# Side-chain choices in a minibinder against a DUF6036 protein

The target was a bacterial DUF6036 domain-containing protein, possibly a single domain of it.

Target sequence: MRRDQLEHLIRASGAILGEDAVIVIGSQAILASRIDGLPEIVTRSIEADILPLDDPGETKATLVEGSIGEGSLFQESFGVYAQGVGQGTARLPDGWRERLVPLVTDNTRGVTGLCLEPHDLCVAKLLAGRPKDIAYVRALLEAGIVHGGLVQARLRDTAATPEERQRATARGGLRDR

Starting minibinder, 63 residues: SKGIKYFIFMNQIIKQGLASKLVDLLENPDPDLEEFIEEIAEDKGFTIEEVRKLVDIFKIVFP

The site was mostly helical. Target H8, R11, A12, A15, I16 and L17 formed one part, and L63, G66, S67, I68, L73, F74 and F78 another, with G18 and R109 in loops. The binder faced it with helix 1, helix 4 and its C-terminal residue.

All structures and outcomes here were computed by a structure prediction model, without experimental checks. Each variant was built on the current lead, initially the starting design, and compared with it. Substitutions always refer to the binder and were carried forward only when a variant became the lead.

## 1. G3->A

G3->A left predicted binding essentially unchanged. In helix 1, G3 had formed a backbone-to-backbone hydrogen bond with target I16. Alanine instead packed against target I16, L17 and L63, so its methyl group apparently fitted but offered no net advantage.

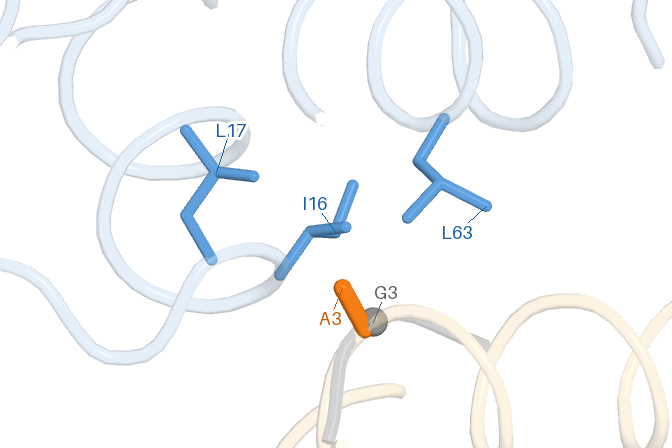
G3->A beside target I16, L17 and L63, with the old side chain gray, the new one orange and target residues blue. Dashes in these pictures mark polar contacts in a single prediction; a bond that most other predictions lack is treated as absent in the text.

## 2. Y6->L

Y6->L was predicted to bind much worse. The tyrosine, in helix 1, had rested against target I16 and S67. With leucine, the binder could not be placed reliably, leaving no contacts to compare. A smaller, branched side chain may have been a poor replacement for the flat ring.

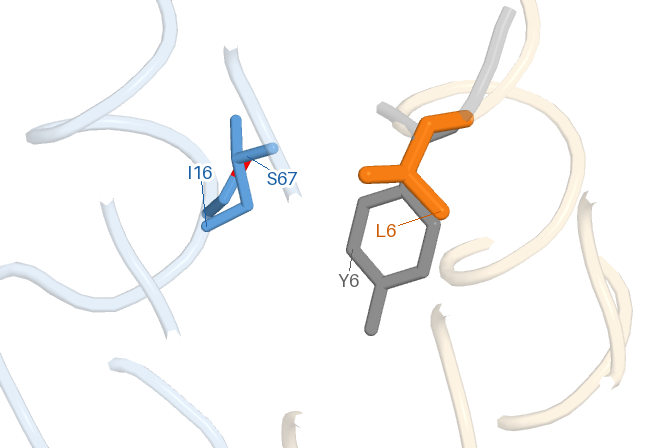
Y6->L with target I16 and S67.

## 3. M10->W/V61->W

M10->W/V61->W was strongly disfavored by the calculation. M10 in helix 1 had only grazed target L73, whereas V61 in helix 4 had nestled against target A12, I16 and F74, its backbone hydrogen-bonded to H8. The variant had no dependable binding arrangement. Crowding was a plausible cause, though either tryptophan could have been responsible.

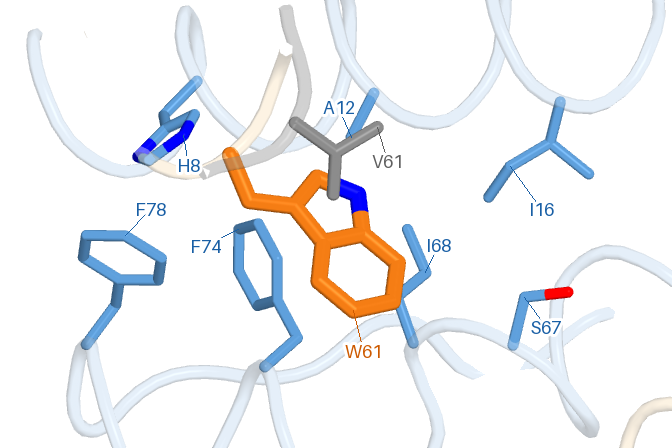
V61->W among target H8, A12, I16 and F74.

## 4. P63->V

P63->V gave a predicted gain and became the current lead. The terminal proline had packed against target H8, while valine merely brushed target R109. Binder Y6 also lost contact with target S67, and binder F62 with target S77. These contacts did not explain the gain, although removing proline's ring may have freed the terminus.

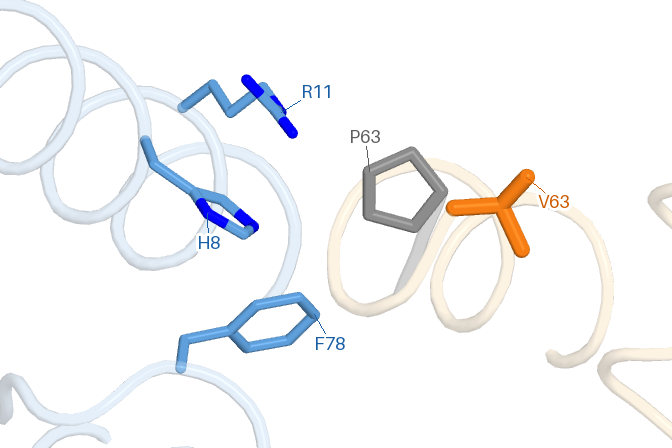
P63->V near target H8, R11 and F78.

## 5. Y6->R

Y6->R made a poorer predicted binder. Arginine kept the contact with target I16 and added a hydrogen bond to the target A15 backbone, while binder F7 gained contact with target L63. However, binder G3 lost its bond to target I16, and binder V61 and F62 lost packing on target I16 and F78, respectively. The flexible, charged side chain seemed to support the surrounding interface less well than a ring.

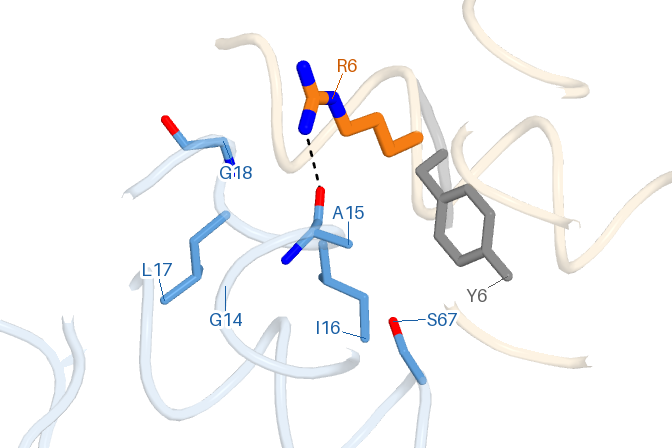
Y6->R beside target A15, I16 and S67.

## 6. F7->M

F7->M made no appreciable difference to predicted binding. In the current lead, F7 of helix 1 lay against target G66. Methionine kept that contact and also reached target L63, suggesting that this position needed no aromatic ring.

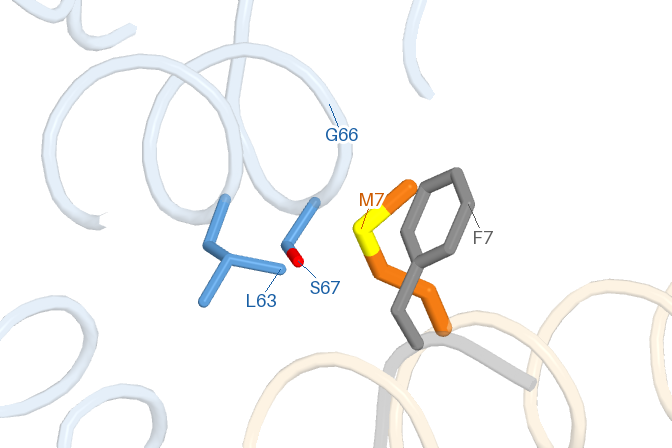
F7->M with target L63, G66 and S67.

## 7. I60->S/V61->I

I60->S/V61->I produced a large predicted loss. In helix 4, serine retained the backbone hydrogen bond to target R11 but gave up isoleucine's packing on R11 and A15. Binder I61 kept valine's contacts, and binder G3 lost its bond to target I16. Lost packing at 60 or extra bulk at 61 could each have contributed.

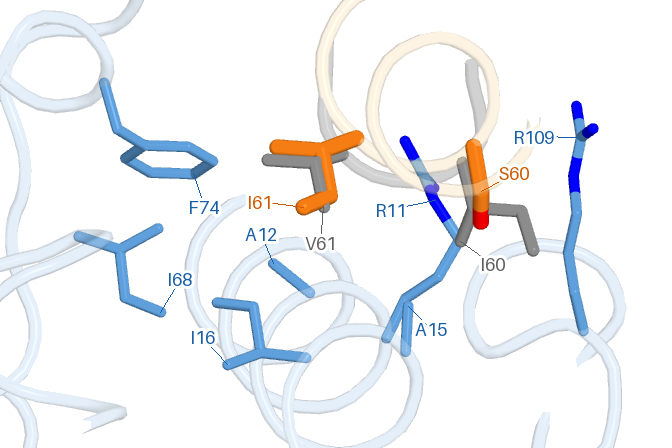
I60->S/V61->I near target R11, A12, A15, I16 and F74.

## 8. Y6->F/I60->D

Y6->F/I60->D was favored by the calculation and became the current lead. Phenylalanine preserved the packing on target I16. Aspartate stopped packing on target R11 but kept the backbone bond to it and the contact with A15, and formed a salt bridge with target R109.

The backbones of binder K59 and V63 also bonded to target R109, and binder M10 settled against target S67, although G3 lost its bond to target I16. Pairing a carboxylate with arginine offered a plausible explanation, but neither substitution was tested alone.

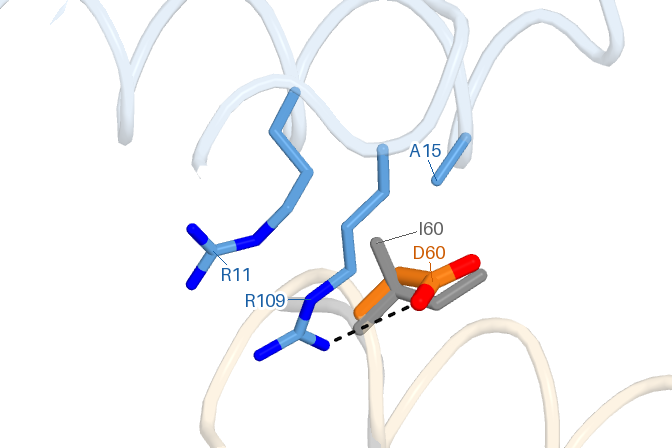
I60->D with target R11, A15 and R109.

## 9. I48->V

I48->V was neutral in the calculation. Neither side chain at this helix 4 position touched the target consistently, which probably explained why losing one carbon mattered little. Binder F7 gained contact with target L63, without evident benefit.

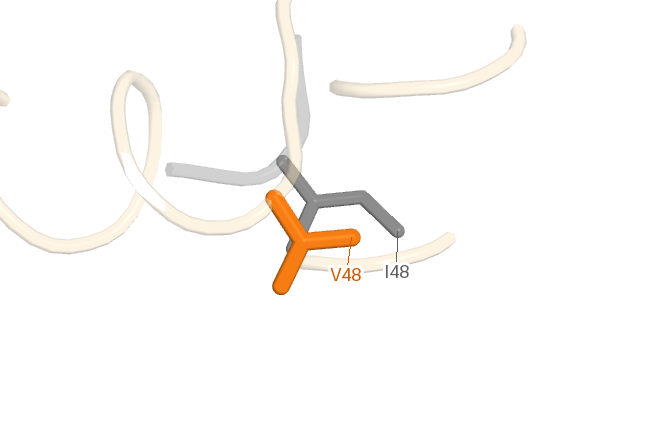
I48->V, with no target residue close enough to be drawn.

## 10. F62->Y

F62->Y was predicted to bind about as well as the current lead. Both rings, at the end of helix 4, packed against the hydrophobic target residues L73, F74 and F78. Tyrosine added a hydrogen bond to the F74 backbone, while binder M10 lost contact with target S67. The shared ring packing seemed to matter more than the hydroxyl.

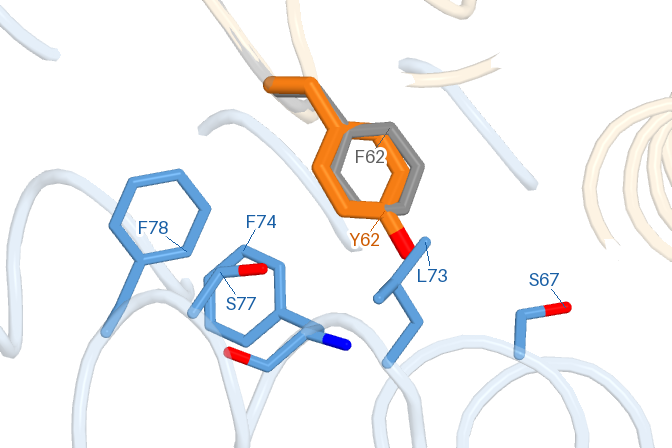
F62->Y against target L73, F74 and F78.

## 11. M10->S

M10->S led to a large predicted loss. Methionine had packed against target S67, whereas serine made no lasting target contact. The short, polar side chain probably left a gap, and it may also have supported helix 1 less well.

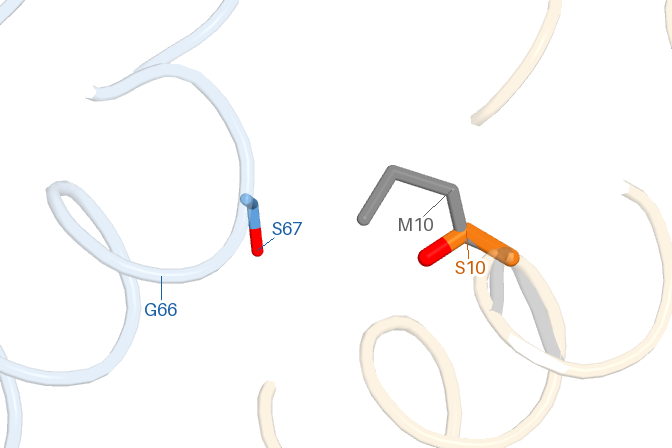
M10->S near target G66 and S67.

## 12. D60->V/V63->L

D60->V/V63->L was predicted to bind worse. Valine at 60 packed on target R11 as well as A15 but could not keep the salt bridge with target R109. Binder K59 also lost its backbone bond to that arginine, while L63 retained the one V63 had made. The result was consistent with a useful charge pair, though leucine's effect could not be separated.

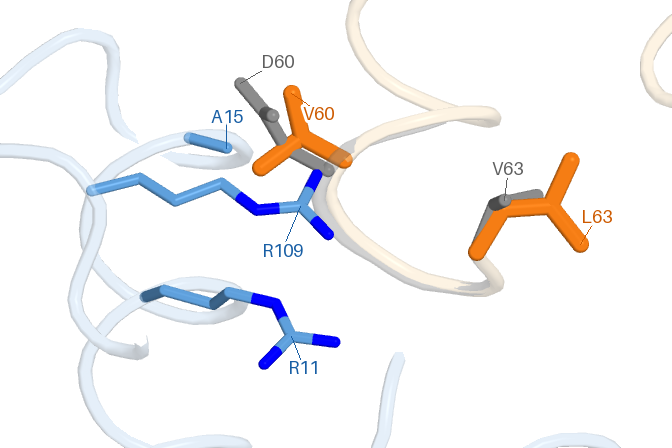
D60->V/V63->L with target R11, A15 and R109.

## 13. I4->M/F6->T

I4->M/F6->T yielded a far poorer predicted binder. In helix 1, methionine packed on target L63 as isoleucine had, but threonine scarcely reached target I16. Binder M10, K59 and D60 lost contacts with target S67, R109 and A15, respectively. Given the earlier results at position 6, removing the ring was the likelier cause.

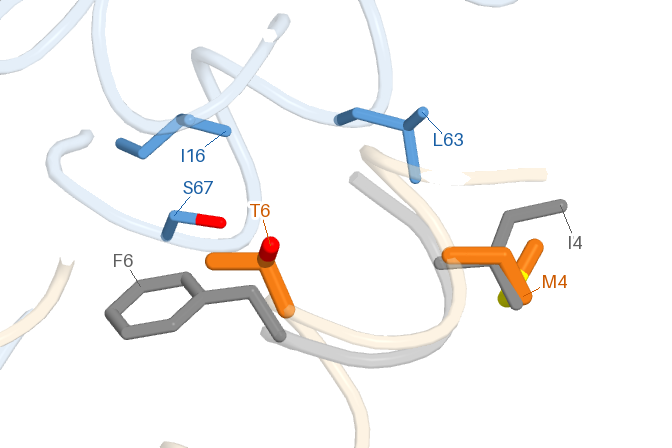
I4->M/F6->T beside target I16, L63 and S67.

## 14. K2->Q/M10->L

K2->Q/M10->L was predicted to bind better and became the current lead. Near the start of helix 1, lysine had only skimmed target I16, whereas glutamine hydrogen-bonded to the target A15 backbone. Leucine kept methionine's packing on target S67. The new bond or leucine's lower flexibility could have helped, and the pair did not reveal which.

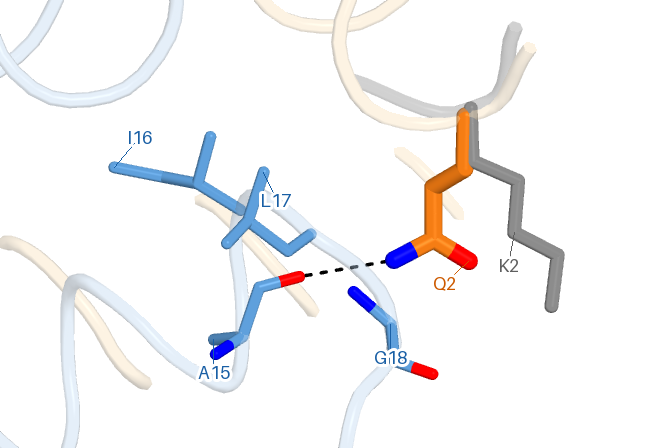
K2->Q near target A15, I16, L17 and G18.

## 15. I4->V/K59->R

I4->V/K59->R brought neither a clear predicted gain nor a loss. Valine still packed against target L63. In helix 4, K59 had only marginal contact with target R109 in the current lead, and R59 made a backbone hydrogen bond to it. Both substitutions conserved side-chain character, which may explain the similar result.

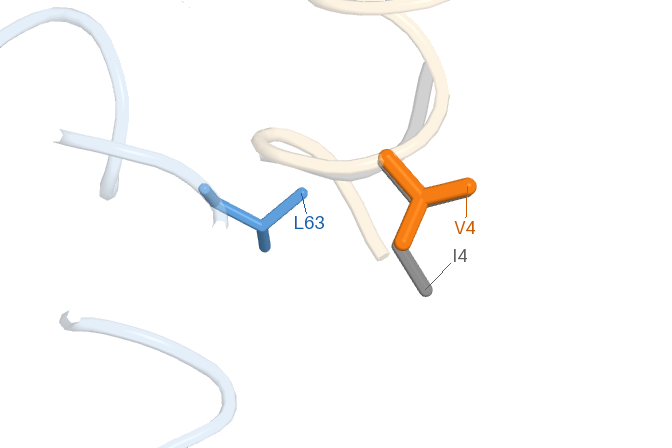
I4->V beside target L63.

## 16. Q2->R/F6->L

Q2->R/F6->L was heavily disfavored by the calculation. Arginine bonded to the backbone of target I16 as well as A15, and leucine still touched I16. However, binder I4 lost its packing on target L63, and binder L10 on target S67. The result echoed Y6->L and pointed to the missing ring, though arginine may have contributed.

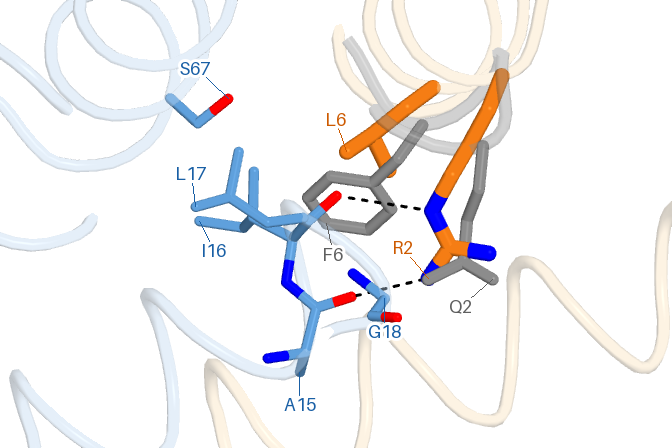
Q2->R/F6->L near target A15, I16 and S67.

## The resulting design

The best design was variant 14, carrying K2->Q/Y6->F/M10->L/I60->D/P63->V. It was predicted to bind far better than the starting design, and its interface was modelled with confidence.

Final sequence: SQGIKFFIFLNQIIKQGLASKLVDLLENPDPDLEEFIEEIAEDKGFTIEEVRKLVDIFKDVFV

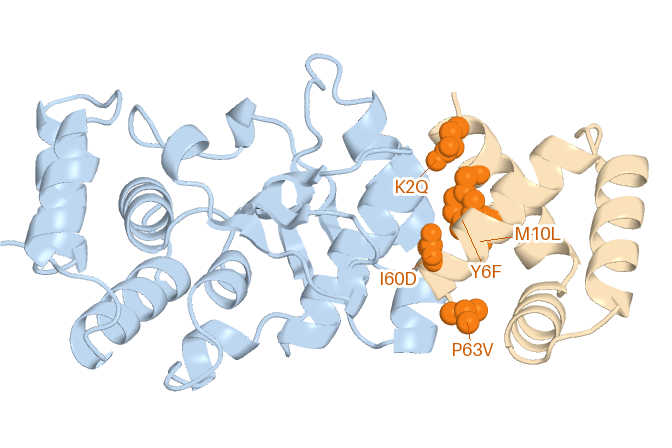
The final complex, with the target pale blue, the binder pale orange and side chains that differ from the start as orange spheres.

## What this target wants from a binder

In helix 1, the predictions favored an aromatic ring at binder position 6 against target I16, and methionine or leucine at 10 against target S67. Positions 4 and 7 tolerated some hydrophobic alternatives over target L63 and G66. Glutamine at 2, bonded to the target A15 backbone, was favored as part of a pair.

In helix 4, they favored keeping valine at 61 against target A12, I16 and F74, although larger residues there were tried only alongside other substitutions. Position 62 accepted phenylalanine or tyrosine against target L73, F74 and F78. Aspartate at 60, paired with target R109, belonged to another favored combination, and valine was preferred to proline at the terminus.

The predictions argued against non-aromatic residues at 6, serine at 10, tryptophans at 10 and 61 together, and serine at 60 combined with isoleucine at 61. An added hydrogen bond did not rescue variants in which the surrounding packing was lost.